# Designing a minibinder against a Bacillaceae helix-turn-helix protein

An arginine projected from one of the target's helices, offering a charged tip for salt bridges and a long stem for packing. It belonged to a helix-turn-helix domain-containing protein from Bacillaceae, and the sequence used here may represent only one domain.

Target sequence: MGKDKEKTIYIGKVVKRLRKEKGWSQEKVALNSNLDRSYYGEIERNEKAPSLYVTFKLARGFEIEPEDLVREIKESTAFYDVFKDDDDDK

Starting minibinder, 80 residues: MSPYQQLAEQFTPQEILDFARRRMPNDPGIEALEQQLESRVQQVAQQQGQSLADLPDEAERQIDEAYRQFKVDILRRVLQ

Co-folded model of the target and the binder:
């Protein structure tokens, strides 16, 4: 229980890169995603990890498919390294 | 701390502003708060010499706080 809460997937690097590629402000992303500006800022700085629901709102705001955003997240987080402790536990 | 801080976290600035405008249409205090937010955001961007799309994290955090405070100030005004 507690170990699962300490391990989470942060997406800030991905959303920051996508935002900068579009030339958008943080406010623009938040408006397009129907998210609070300050909350989006926390997501982008890895101060908060978004729910799956919020992640899908971000995909809509960036005008990309949710599966493409999830693919970007997987590639950015070194996905298999995040779960390395689970592989060592039997 | 203000009792409105926790309430403000549940809503976007636009939702709070829309609510405030319905309760107090054309209120000059709400308009003043909007101008203060815009001025603060512009001030932060100007101090960096950068567009809003290309601000460092510290400047973005200052803007985050400005938006958070704006929500609290609107709620304080319309719910008092």
């Amino acid at each position: 229980m507690g170990k699962d809460k300490e391990k989470t997937i942060y997406i800030g690097k991905v959303v920051k890169r996508l935002r900068k590629e579009k030339g958008w402000s943080q406010e623009k992303v938040a408006l397009n995603s129907n998210l609070d500006r300050s909350y989006y800022g926390e997501i982008e700085r890895n101060e908060k990890a978004p729910s799956l629901y919020v992640t899908f709102k971000l995909a809509r705001g960036f005008e990309i498919e949710p599966e493409d955003l999830v693919r970007e997240i997987k590639e950015s987080t070194a996905f298999y390294d995040v779960f390395k402790d689970d592989d060592d536990d039997k | 701390m203000s009792p409105y801080q926790q309430l403000a976290e549940q809503f976007t600035p636009q939702e709070i502003l829309d609510f405030a405008r319905r309760r107090m249409p054309n209120d000059p205090g709400i308009e003043a708060l909007e101008q203060q937010l815009e001025s603060r955001v512009q001030q932060v961007a100007q101090q960096q010499g950068q567009s809003l799309a290309d601000l460092p994290d510290e400047a973005e955090r200052q803007i985050d706080e400005a938006y958070r405070q704006f929500k609290v100030d609107i709620l304080r005004r319309v719910l008092q």

All structures and effects on binding were computed, not measured, and reflect a prediction model's assessment of the interface.

That arginine, target Arg37, initially formed salt bridges with Glu60 and Asp64 on binder helix 4, while binder Ile63 and Tyr67 rested against it. The binder loop preceding this helix met target Arg19, Lys20, Gly23 and Trp24. Each variant carried several substitutions in the binder and was compared with the baseline, the best design up to that point.

## Helix 4 and its neighbors

Leu52Tyr/Glu60His/Tyr67Phe was disfavored by the calculation. In the baseline, loop residue Leu52 had grazed target Arg19 and Ser25, Glu60 had paired with target Arg37, and Tyr67 had hydrogen-bonded to target Glu27. The variant could not be placed reliably, so its contacts were unknown. Losing the acid beside Arg37 was one plausible cost.

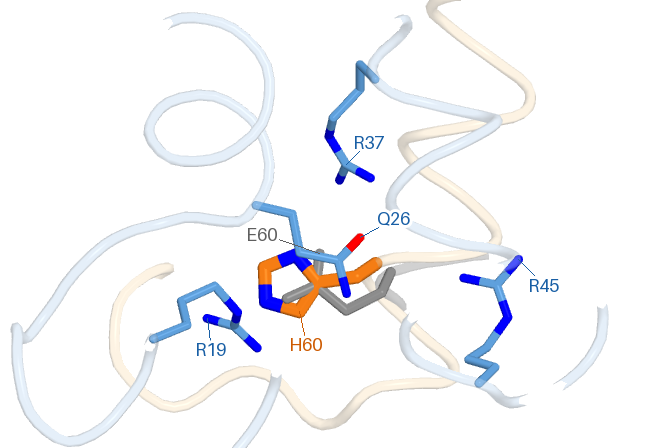
Glu60His is overlaid on the earlier pose near target Arg19, Gln26, Arg37 and Arg45, with the old side chain gray, the new one orange and target residues blue. In every panel, a dashed line is a polar contact in that particular model; the text counts only contacts that most of the models share.

Ala53Phe/Ile63Trp/Arg68Tyr was also disfavored. Binder Ala53 had nestled against target Gly23 and Trp24, Ile63 had leaned on target Arg37, and Arg68 had formed a salt bridge with target Glu42. No dependable arrangement emerged. The aromatic rings may have been too bulky, and tyrosine could not supply arginine's charge.

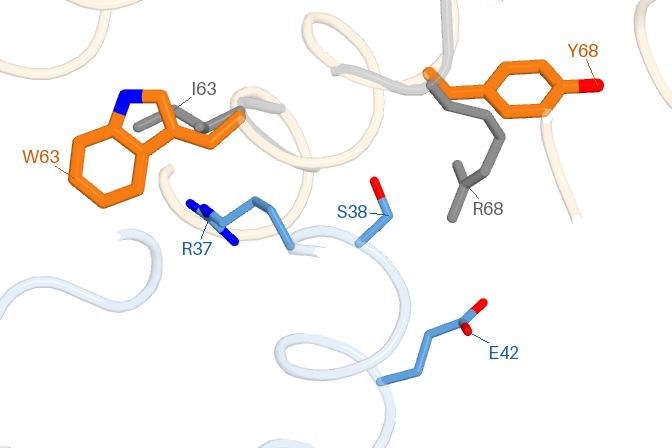
Ile63Trp and Arg68Tyr are superimposed on the earlier pose beside target Arg37, Ser38 and Glu42.

Val41Arg/Ala53Val/Asp64Glu was strongly favored and became the baseline. On binder helix 3, Val41 had lacked a consistent partner, whereas Arg41 formed a salt bridge with target Glu27. Val53 kept alanine's packing and its backbone hydrogen bond to target Arg19, and added packing against Lys20. Glu64, one methylene longer than aspartate, retained the salt bridges to target Arg37 and Arg45, lost a backbone hydrogen bond with Ser38, and gained packing against Arg37.

Elsewhere, binder Glu60 gained a hydrogen bond to target Gln26 but approached the like-charged Glu27. Binder Asp57 lost its salt bridge to target Lys16, Ile63 its packing against Arg37, and Tyr67 its hydrogen bond to Glu27. The longer side chains probably more than repaid these losses, although none could be credited alone.

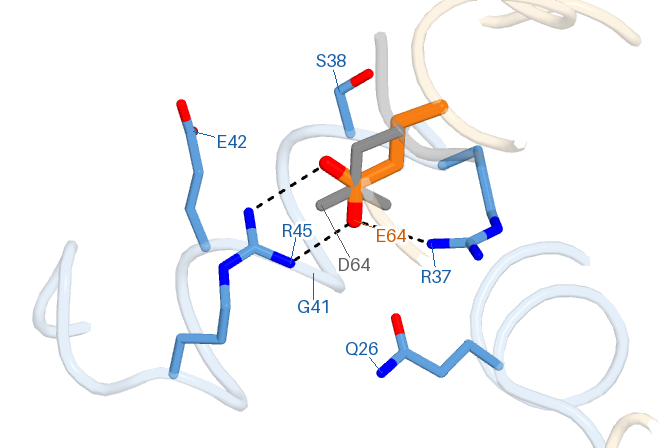
Asp64Glu is shown among target Gln26, Arg37, Ser38, Glu42 and Arg45.

Arg41Gln/Leu52Ala/Glu64Met was heavily disfavored and gave no trustworthy pose. Glutamine and methionine are fairly long but neutral, so neither could preserve the salt bridges to target Glu27, Arg37 and Arg45. This suggested that reach without charge was insufficient, though trimming binder Leu52 may also have mattered.

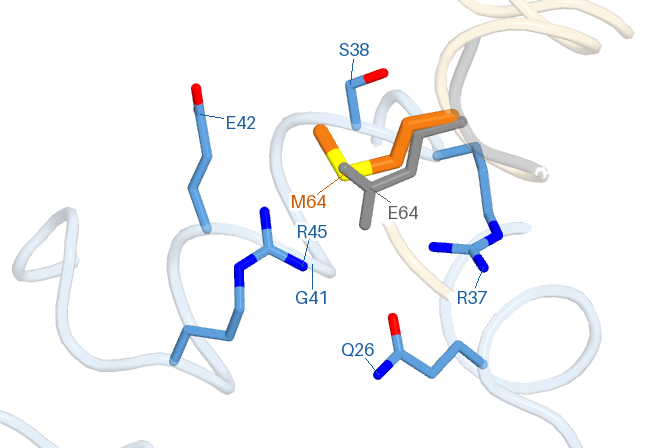
Glu64Met is laid onto the earlier pose near target Arg37, Ser38 and Arg45.

## The rim and the scaffold behind it

Met24Arg/Arg40Lys/Gln50Leu was favored by the calculation and carried forward. Binder positions 24 and 50 lay in loops and position 40 in helix 3. None engaged the target consistently before or after, so the contacts did not explain the gain.

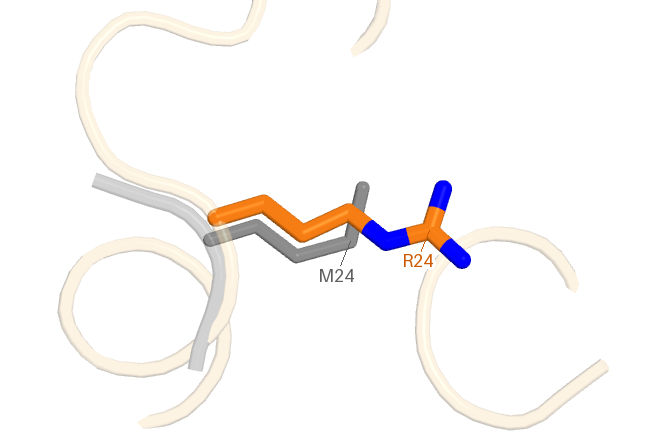
Met24Arg is shown with no target residue near enough to draw.

Met1Gln/Gln6Arg/Leu52Phe was favored as well, and joined the baseline. The substitutions near the binder's amino terminus made no lasting target contact. Where Leu52 had only brushed the target, however, Phe52 settled against target Ser25. Its broad ring may have covered that loop better, but its effect was not isolated.

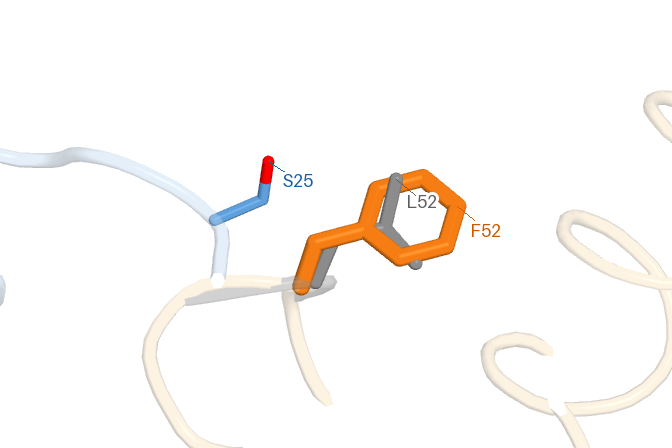
Leu52Phe appears beside target Ser25.

With Glu15Tyr/Leu33Ile/Gln35Arg, the calculation was essentially indifferent, and the baseline stayed. On binder helix 2, Tyr15 lost the glancing contact that glutamate had made with target Asn34. Positions 33 and 35 on helix 3 had no regular target partner in either design, so little changed at the interface.

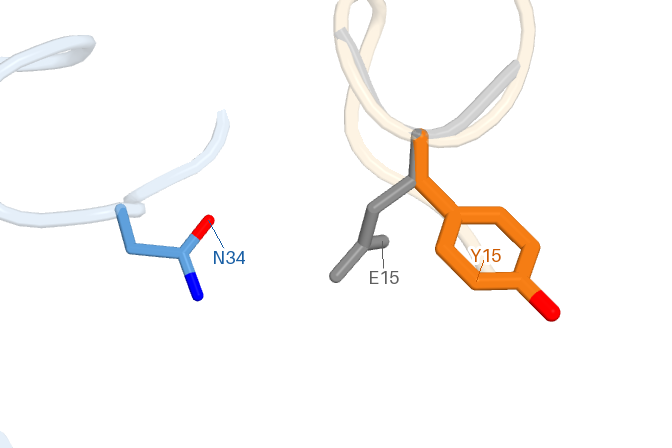
Glu15Tyr is shown with target Asn34.

Ile16Val/Asn26Gly/Ala66Leu was neither favored nor disfavored, and was not kept. These positions, in helix 2, a loop and helix 4, held no persistent target contact before or after. Binder Ile63 gained packing against target Glu27 while Val53 lost it against target Trp24, shifts that were apparently minor or offsetting.

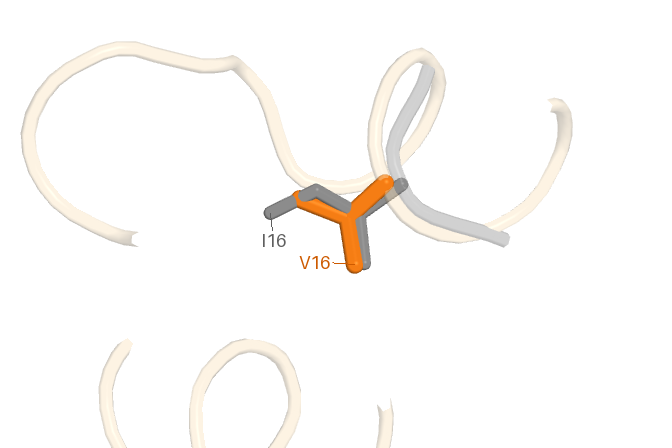
Ile16Val appears without any target residue in drawing range.

Gln5Glu/Pro13Phe/Ala66Leu also came out about level and was set aside. Pro13 on binder helix 2 had skimmed target Asp36 and Arg37, but none of the new residues touched the target steadily. Binder Ile63 again packed against target Glu27, without an evident net benefit.

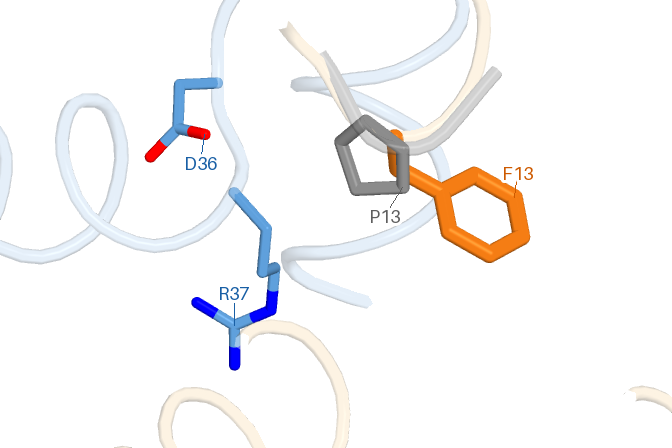
Pro13Phe is shown near target Asp36 and Arg37.

## The face around target Arg37

Thr12Asn/Ile63Glu/Tyr67Val was strongly disfavored. Binder Thr12, in a loop, had rested on target Leu35 and Asp36, while Tyr67 had lain against target Glu27 and Arg37, which Ile63 touched lightly. The variant's placement was uncertain. Valine may have been too short to replace the ring, and Glu63 may have been repelled by Glu27.

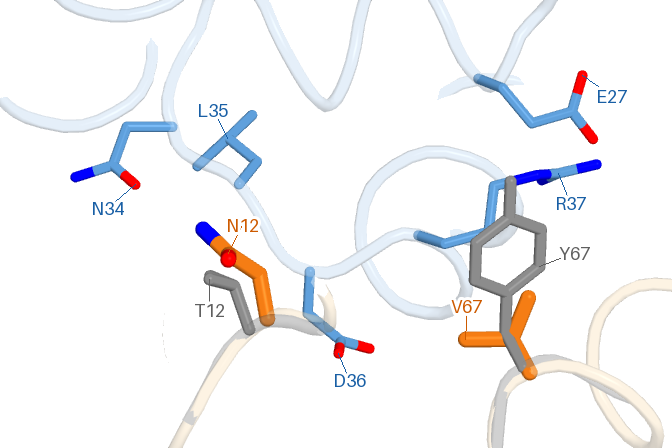
Thr12Asn and Tyr67Val are overlaid on the earlier pose with target Glu27, Leu35, Asp36 and Arg37.

Arg41Val/Val53Ala/Glu64Asp, which restored the starting residues at these positions, was disfavored by a wide margin. Val41 lost the salt bridge to target Glu27, Ala53 traded packing on target Lys20 for a backbone hydrogen bond, and Asp64 kept its salt bridges but no longer packed on target Arg37. Binder Glu60 also lost its hydrogen bond to target Gln26, and Tyr67 its packing on Glu27. Returning contacts, including binder Asp57 with target Lys16, did not compensate. The reversal supported Arg41, Val53 and Glu64 as a group.

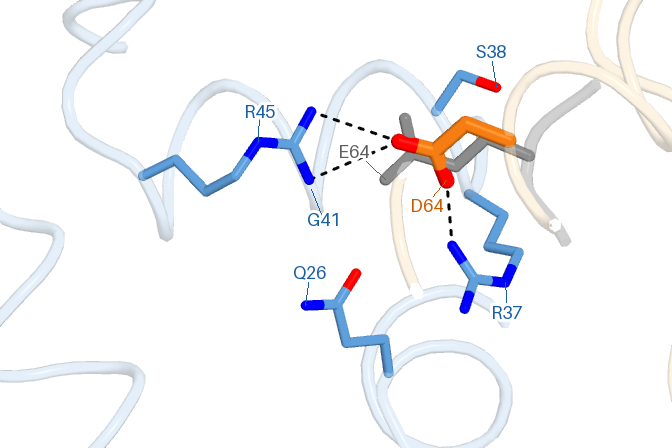
Glu64Asp is shown among target Gln26, Arg37, Ser38 and Arg45.

For Arg41Val/Glu60Asp/Glu64Asp, the calculation was sharply unfavorable and yielded no reliable pose. Both acids kept their charge but became shorter, which may have impaired their fit against target Gln26, Arg37 and Arg45. The simultaneous removal of binder Arg41, the partner of target Glu27, prevented a clean conclusion about length.

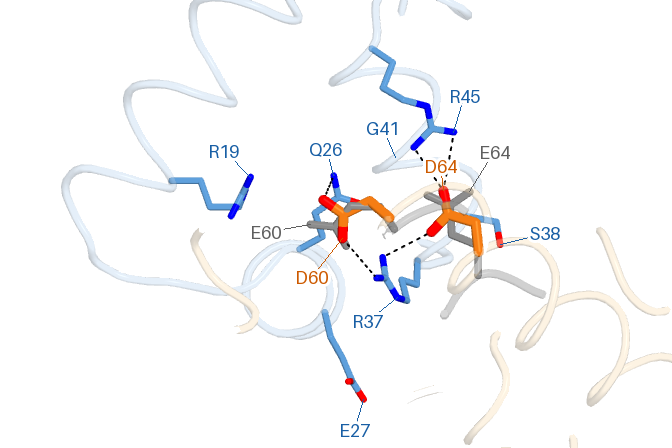
Glu64Asp and Glu60Asp appear with target Gln26, Glu27, Arg37 and Arg45.

Asp57Gln/Glu60Gln/Glu64Gln was greatly disfavored. Binder Asp57 had packed against target Arg45, both glutamates had paired with target Arg37, and Glu64 also with Arg45. The model found no convincing placement. Because glutamine closely matches glutamate in size, the likeliest inference was that this face of helix 4 needed negative charge.

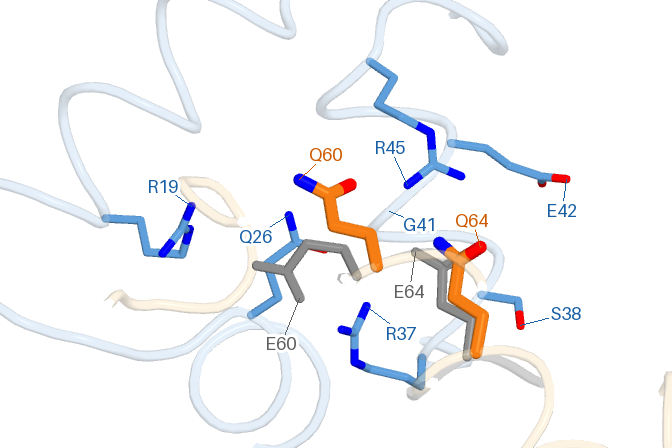
Glu60Gln and Glu64Gln are laid onto the earlier pose near target Gln26, Arg37, Ser38 and Arg45.

Arg41Tyr/Asp54Asn/Glu64Ala was strongly disfavored too, leaving the pose unresolved. Each substitution neutralized a salt-bridging residue: Arg41 had paired with target Glu27, loop residue Asp54 with target Lys20, and Glu64 with target Arg37 and Arg45. Lost charge complementarity was a reasonable explanation, though the individual costs could not be separated.

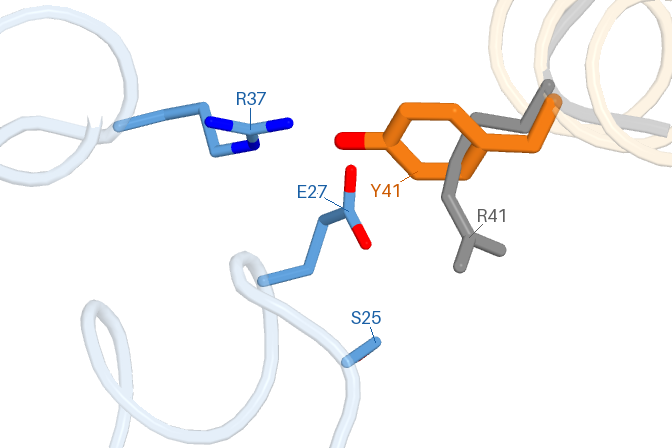
Arg41Tyr is superimposed on the earlier pose beside target Ser25, Glu27 and Arg37.

## The loop facing target Ser25

Phe52Ile/Val53Ala/Arg61His was heavily disfavored by the calculation. Binder Phe52 and Val53 had covered target Lys20, Gly23, Trp24 and Ser25, while Arg61 on helix 4 had paired with target Glu47 despite lying against the like-charged Arg45. New contacts could not be assigned. Smaller loop residues may have reduced packing, and a short, mostly neutral histidine would probably have lost the salt bridge.

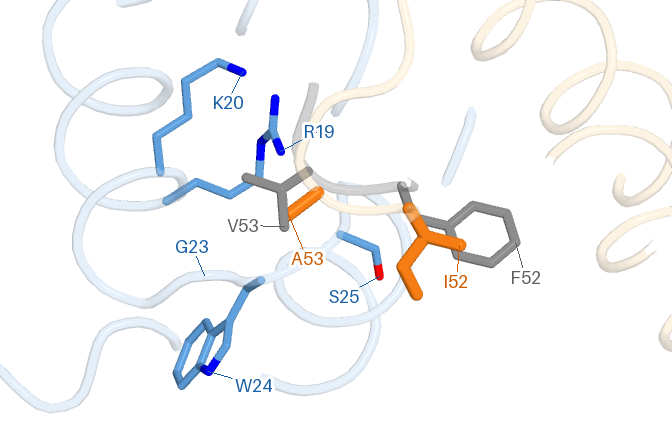
Val53Ala and Phe52Ile are shown with target Arg19, Lys20, Gly23, Trp24 and Ser25.

Arg41Phe/Phe52Trp/Ile63Phe was strongly disfavored and could not be positioned with confidence. Phe41 could not replace the salt bridge to target Glu27. Trp52 may have crowded target Ser25, and Phe63 the space beside target Glu27 and Arg37, but neither was tested alone.

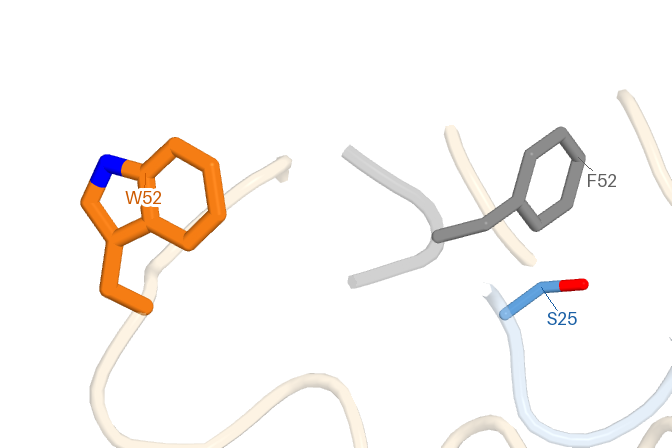
Phe52Trp is overlaid on the earlier pose next to target Ser25.

## The whole interface

The best design combined Met1Gln/Gln6Arg/Met24Arg/Arg40Lys/Val41Arg/Gln50Leu/Leu52Phe/Ala53Val/Asp64Glu. The calculation strongly favored it over the start and predicted its interface with confidence.

Final sequence: QSPYQRLAEQFTPQEILDFARRRRPNDPGIEALEQQLESKRQQVAQQQGLSFVDLPDEAERQIEEAYRQFKVDILRRVLQ

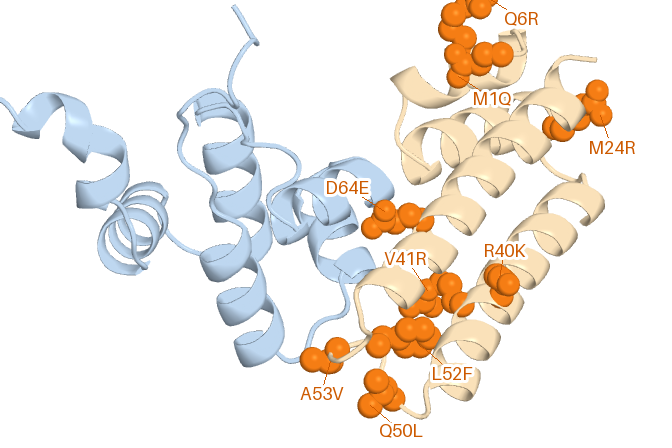
The final complex is shown with the target pale blue, the binder pale orange and side chains that differ from the start as orange spheres.

The predictions favored long acids at binder positions 60 and 64, facing target Arg37 and Arg45, together with arginine at 41 opposite target Glu27. In the binder loop, they favored phenylalanine at 52 against target Ser25 and a compact hydrophobic valine at 53, whose backbone bonded to target Arg19. The best design also retained Tyr67 and Thr12 for packing, and Asp54, Arg61 and Lys71 as partners for target Lys20, Glu47 and Asp36, respectively.

Because substitutions came in groups, these preferences described combinations. The calculation argued against variants that neutralized or shortened the central acids, removed Arg41, shrank the packing residues, or loaded the contact face with several new aromatic side chains.